Researcher: How does a nanobody grip a site made largely of loops, where proline rings lie among charged side chains? The target is an ATPase from Betaproteobacteria, possibly just one domain of it.

Target: MKTPNPHRHIHIGEARHEQLYAPRHEDPYLDAGKPPQDARCPECGAVFHKGRWAWGPTPRDAMPVTCPACLRIHDRFPGGYITLRGPFVEAHRDELRKLVQAREAHEKAEHPLERVMDIGERAGALEITTTGNHLARAIGNAVRAAYDGHLKVRYEADENLVRAVWTR

Starting nanobody: QVQLQESGGGLVQAGGSLRLSCAASGTPLSRIAMGWYRQAPGKQREWVAGISTSGETYYADFVKGRFTISRDNAKNTVFLQMNSLKPEDTAVYYCNRMVYVGSAPGFPWGKGTQVTVSS

Modeller: Prolines offer nonpolar surface, while charged groups need water or a polar partner. All structures and binding effects here come from computed predictions, not measurements. Numbering is sequential along each chain, not an antibody scheme, and residues are the binder's unless I assign them to the target.

Researcher: Y58R in CDR2 with S103L in CDR3 would impair recognition of the target. True?

Modeller: True, the prediction is far worse. Tyr58 rests against target Pro42 and Pro64, and Ser103 grazes target Ala32. The variant has no reliable pose. Trading an aromatic ring for a flexible cation may spoil the proline packing, but either swap could be responsible.

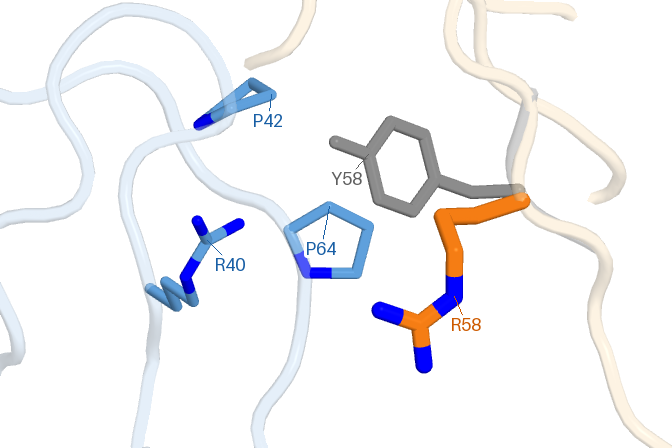
Y58R laid onto the earlier pose near target Arg40, Pro42 and Pro64, with the old side chain gray, the new one orange and target residues blue. Throughout, dashed lines are the polar contacts of just the one model drawn; the description keeps to bonds found in a majority of the models.

Researcher: Is the variant with I32Y in CDR1 and S52E in CDR2 predicted to be the better binder?

Modeller: No, predicted far worse. Ile32 lies against target His74 and Ser52 against target Pro42, but their replacements cannot be placed with confidence. Tyrosine may be too bulky, or the new glutamate may be repelled by target Glu43.

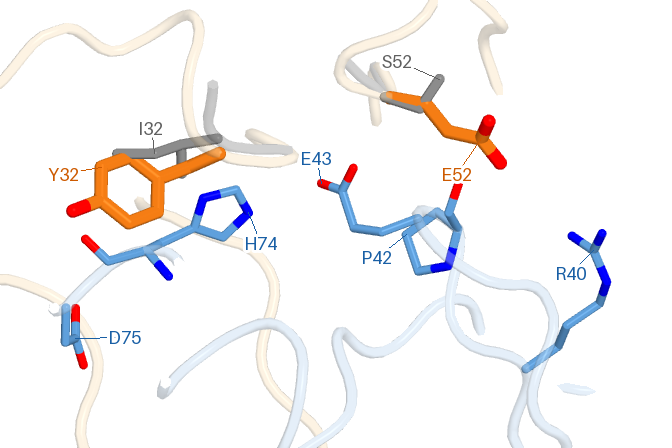
I32Y and S52E laid onto the earlier pose near target Pro42, Glu43 and His74.

Researcher: Weaker or stronger: the binder with A33Q and S52G?

Modeller: Much weaker, as modelled, with no dependable pose. Ala33 in CDR1 fits against target Pro42 and Glu43, and its backbone hydrogen-bonds to that glutamate. Glutamine could crowd this spot, while glycine removes the serine side chain beside the proline.

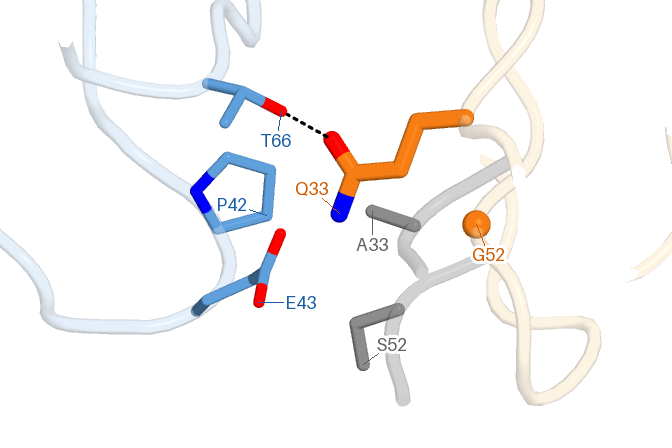
A33Q and S52G with target Pro42, Glu43 and Thr66.

Researcher: R97K and M98S, both in CDR3, would impair recognition. True?

Modeller: True, predicted recognition suffers badly. Arg97 leans on Leu71 and forms a salt bridge with Asp75, both on a target helix. Met98 covers target Pro64, and its backbone hydrogen-bonds to target Thr66. No convincing pose remains. Lysine keeps the charge but may lack the reach, and serine offers little nonpolar surface.

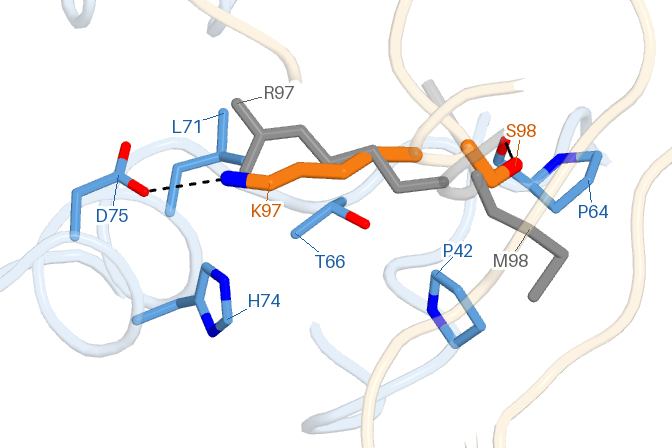
M98S and R97K with target Pro64, Thr66, Leu71 and Asp75.

Researcher: Is the I32T and M98L variant predicted to bind better?

Modeller: Yes, predicted better, and it replaces the starting design as the current lead. Thr32 still meets target His74, and Leu98 keeps the contacts with target Pro64 and Thr66. The pose shifts, bringing Arg31 against target His74 and giving Thr53 a backbone hydrogen bond to target Glu43. Leucine may cover the proline with less flexibility than methionine, though the credit belongs to the pair.

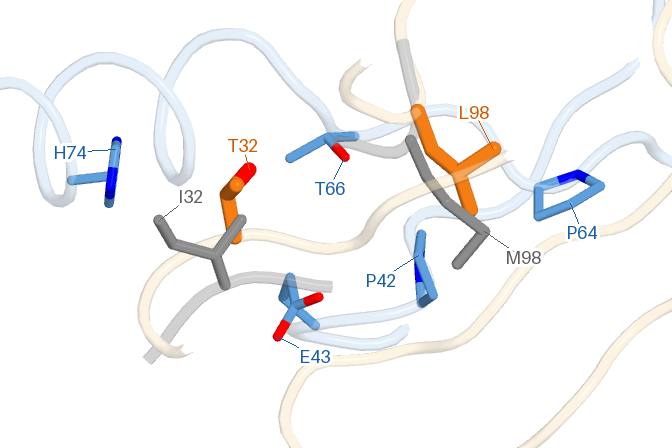
M98L and I32T with target Pro64, Thr66 and His74.

Researcher: On that lead, weaker or stronger with R97K and L98F?

Modeller: Far weaker in the prediction. Arg97 engages target Leu71, His74 and Asp75, and Leu98 sits on target Pro64, whereas the variant has no trustworthy placement. Lysine may not reproduce arginine's hydrogen bonding, and phenylalanine may not fit where leucine does.

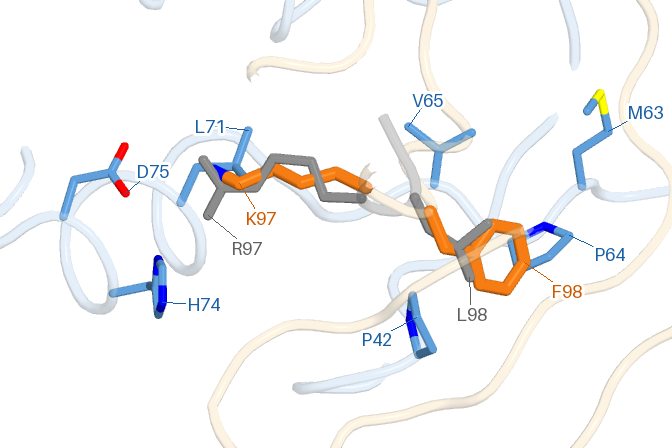
L98F and R97K laid onto the earlier pose near target Pro64, Leu71, His74 and Asp75.

Researcher: R31I with S103A would impair recognition. True?

Modeller: Not true; predicted recognition stays steady, and the lead is unchanged. Ile31 keeps CDR1 against target His74 and removes a positive charge near target Arg76. Ala103 only brushes target Ala32, where serine packed. As the pose shifts, Tyr100 gains hydrogen bonds to the target backbone at Asp31 and Lys34. The gains and losses may cancel.

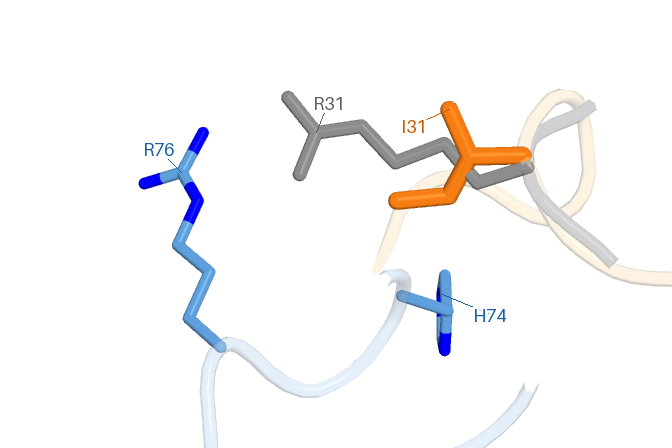
R31I with target His74 and Arg76.

Researcher: Is the variant with L98I and Y100F, both in CDR3, predicted to be the better binder?

Modeller: No, predicted worse. Ile98 retains leucine's contacts with target Pro64 and Thr66. Phe100 stays on target Pro35 and Pro36 and also reaches target Ala32 and Lys34. The contacts do not explain the decline.

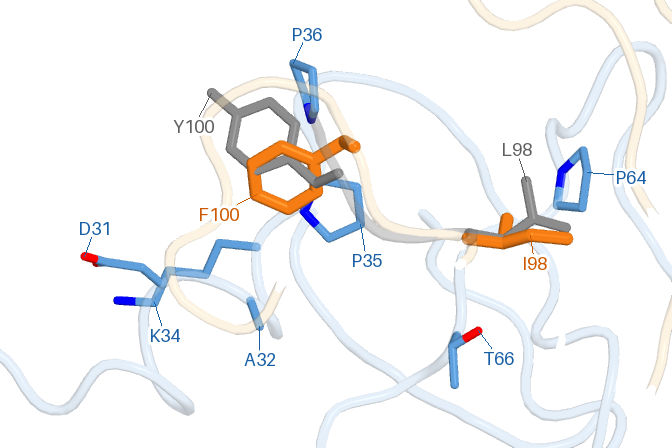
Y100F and L98I with target Lys34, Pro35, Pro36, Pro64 and Thr66.

Researcher: Weaker or stronger with T53R and L98F?

Modeller: Predicted much weaker, with no reliable pose. Thr53 in CDR2 nestles against target Glu43, hydrogen-bonding through side chain and backbone. Arginine has a complementary charge but may be too long for that arrangement. Phe98 again replaces the leucine on target Pro64 and could also be the cause.

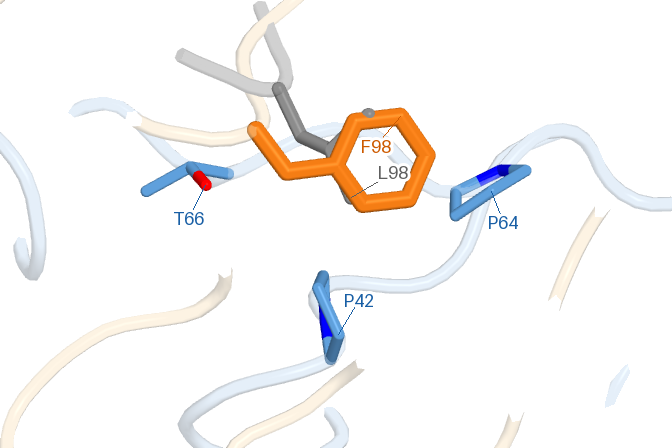
L98F with target Pro42, Pro64 and Thr66.

Researcher: R31H with G102D would impair recognition. True?

Modeller: Not true; computed recognition is about the same, so neither swap is kept. His31 lies against target His74 as arginine did, without the like-charge pairing with target Arg76. Position 102 in CDR3 has no consistent target contact before or after. The pose moves, and Ser52 leaves target Pro42.

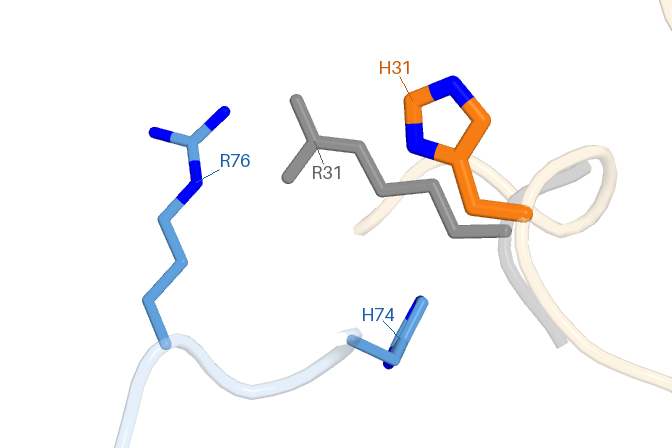
R31H with target His74 and Arg76.

Researcher: Is the T32P and S103N variant predicted to bind better?

Modeller: No, predicted worse. Pro32 gives up threonine's contact with target His74 and only skims target Glu43. In the shifted pose, Asn103 hydrogen-bonds to the backbone of target Asp31, and Ala104 takes over serine's packing against target Ala32. Proline may distort CDR1, though this step does not isolate it.

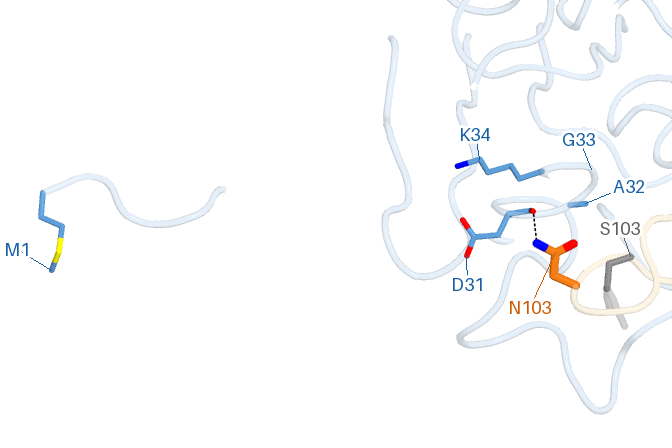
S103N with target Asp31, Ala32 and Lys34.

Researcher: Weaker or stronger with L98Q and S103T?

Modeller: Far weaker, by prediction. Gln98 keeps leucine's contacts and even adds a hydrogen bond to the backbone of target Pro64. However, Thr103 loses target Ala32, and the pose changes so that Arg31 and Thr32 stop packing against target His74. An added hydrogen bond apparently need not make up for lost packing.

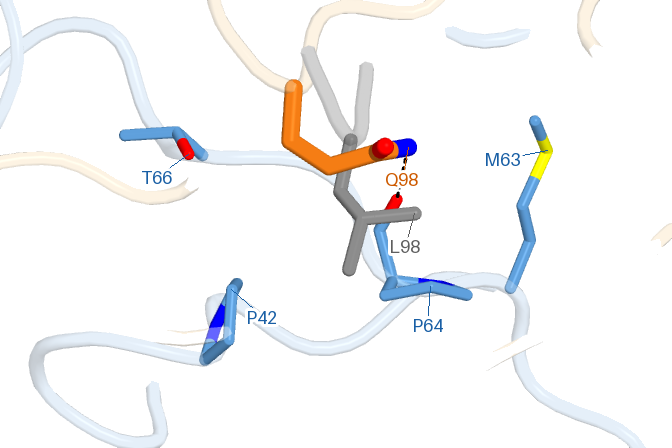
L98Q with target Met63, Pro64 and Thr66.

Researcher: R31S with R97N would impair recognition. True?

Modeller: True, the predicted loss is large, and the pose becomes uncertain. Both arginines touch target His74, but Arg97 also pairs with target Asp75, a salt bridge that short, neutral asparagine cannot make. Since position 31 accepts isoleucine and histidine, R97N is the likelier cause.

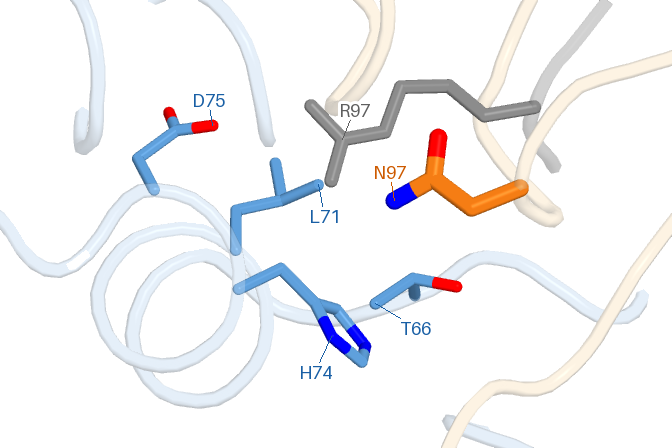
R97N with target Leu71, His74 and Asp75.

Researcher: Is the variant with L98H and A104Y predicted to be the better binder?

Modeller: No, predicted far worse. Leu98 covers target Pro64, and Ala104, further along CDR3, touches target Pro28. Neither new ring can be positioned reliably. Histidine may be too polar or the wrong shape for leucine's place, but tyrosine's share is unknown.

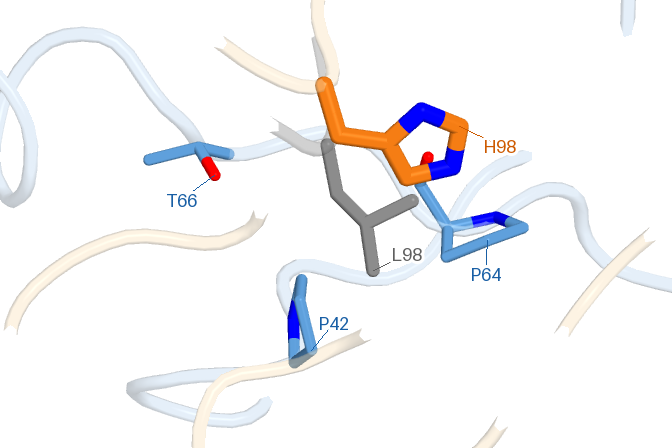
L98H with target Pro42, Pro64 and Thr66.

Researcher: Weaker or stronger with R31K and S52T?

Modeller: Much weaker, as computed. Lys31 makes a backbone hydrogen bond to target His74 in place of arginine's packing, and Thr52 still touches target Pro42. But the pose shifts: Thr53 loses its backbone bond to target Glu43, and Tyr58 leaves target Pro42. Threonine's extra methyl may displace CDR2, a reminder that conservative swaps can disturb their neighbours.

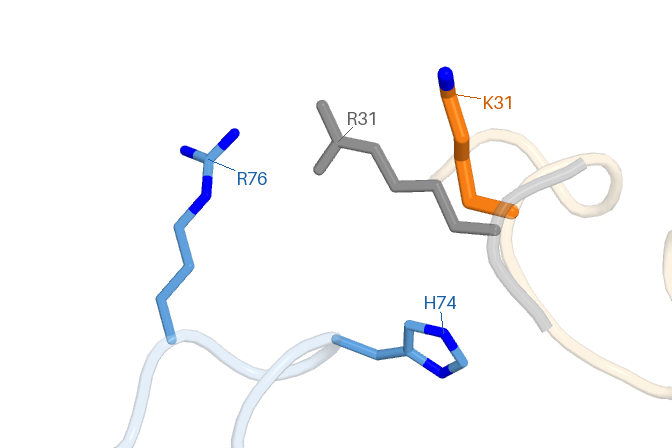
R31K with target His74 and Arg76.

Researcher: A104W with P105L, both in CDR3, would impair recognition. True?

Modeller: Not true; recognition is predicted to improve, and this becomes the current lead. The pose adjusts, and where alanine touched target Pro28, Trp104 lies against target Asn5 and Arg8. Leu105 keeps proline's contacts with target Tyr29, Ala32 and Leu71, though not target Pro28. A broad indole ring suits flat amide and guanidinium groups, which may explain the gain, but the swaps cannot be separated.

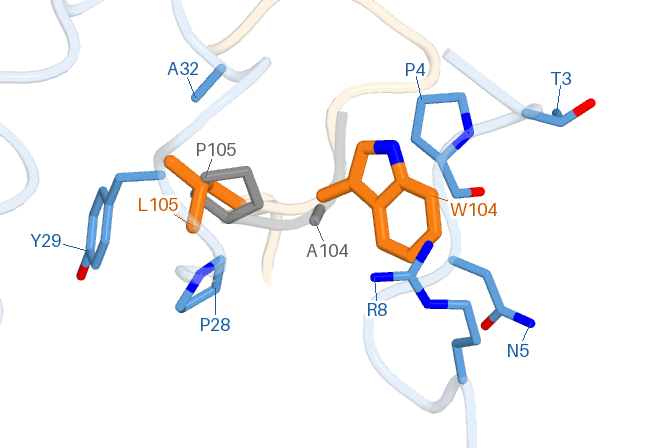
A104W and P105L with target Asn5, Arg8, Pro28, Tyr29 and Ala32.

Researcher: Is that lead predicted to bind better with T32G and Y58H?

Modeller: No, predicted comparable, so the lead stays. Thr32 by now only grazes target His74, as does glycine. His58 holds on to target Pro64 but loses target Pro42, suggesting that a smaller ring can suffice.

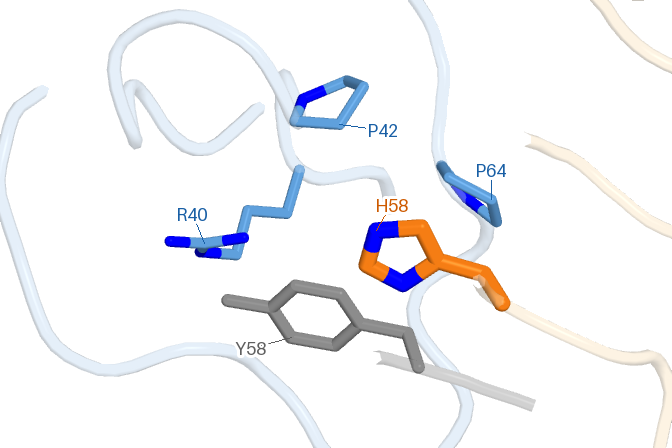
Y58H with target Arg40, Pro42 and Pro64.

Researcher: Weaker or stronger with R97E and S103Y?

Modeller: Predicted far weaker. Glu97 abandons target Leu71 and Asp75 for a salt bridge with target Arg16. Tyr103 brushes target Leu20, whereas serine had no steady partner. In the altered pose Thr32 gains a hydrogen bond to target His74, but Tyr100 loses target Lys34, and Leu105 loses target Tyr29 and Leu71. Repulsion from target Asp75 plausibly pushes CDR3 out of place.

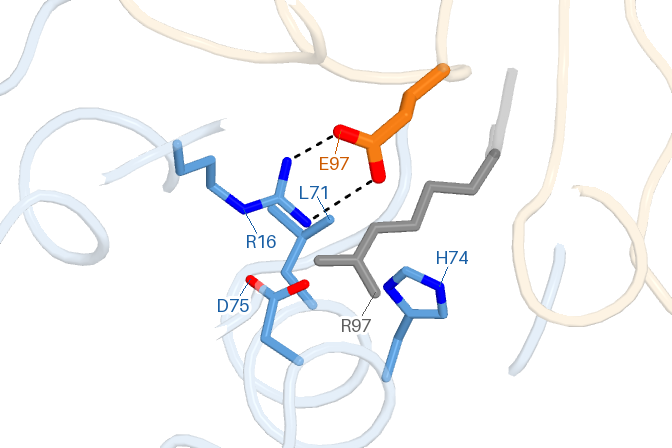
R97E with target Arg16, Leu71, His74 and Asp75.

Researcher: Which design is best overall?

Modeller: The one carrying I32T, M98L, A104W and P105L. It is predicted to bind far better than the start, with a confidently modelled interface.

Final nanobody: QVQLQESGGGLVQAGGSLRLSCAASGTPLSRTAMGWYRQAPGKQREWVAGISTSGETYYADFVKGRFTISRDNAKNTVFLQMNSLKPEDTAVYYCNRLVYVGSWLGFPWGKGTQVTVSS

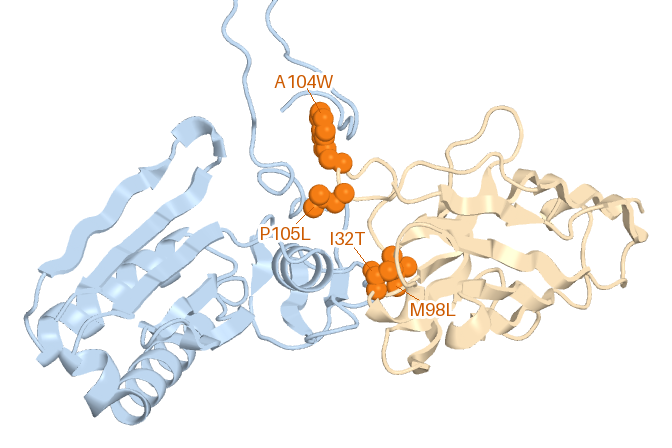
The whole final complex, with the target pale blue, the binder pale orange and side chains that differ from the start as orange spheres.

Researcher: What does this target want from a binder?

Modeller: The predictions favor a CDR3 with arginine at 97, reaching past target Leu71 to target Asp75, and leucine at 98, covering target Pro64 while its backbone bonds to target Thr66. Around these they favor nonpolar and aromatic packing: Val99 on target Leu71, Tyr100 on target Lys34, Pro35 and Pro36, Trp104 on target Asn5 and Arg8, and Leu105 on target Tyr29, Ala32 and Leu71.

In CDR2 they favor a small serine at 52, threonine at 53 to hydrogen-bond with target Glu43, and a ring at 58, which joins framework Trp47 against target Pro64. Positions 31, 32 and 102 tolerate some changes, and removing the like charge at 31 brings no clear predicted gain.

Because the swaps come in pairs, individual blame is an inference. Still, the predictions argue against replacing Arg97, even with lysine, against polar or aromatic residues at 98, against tyrosine or proline at 32, and against added bulk at 33, 52 or 53, beside target Pro42 and Glu43.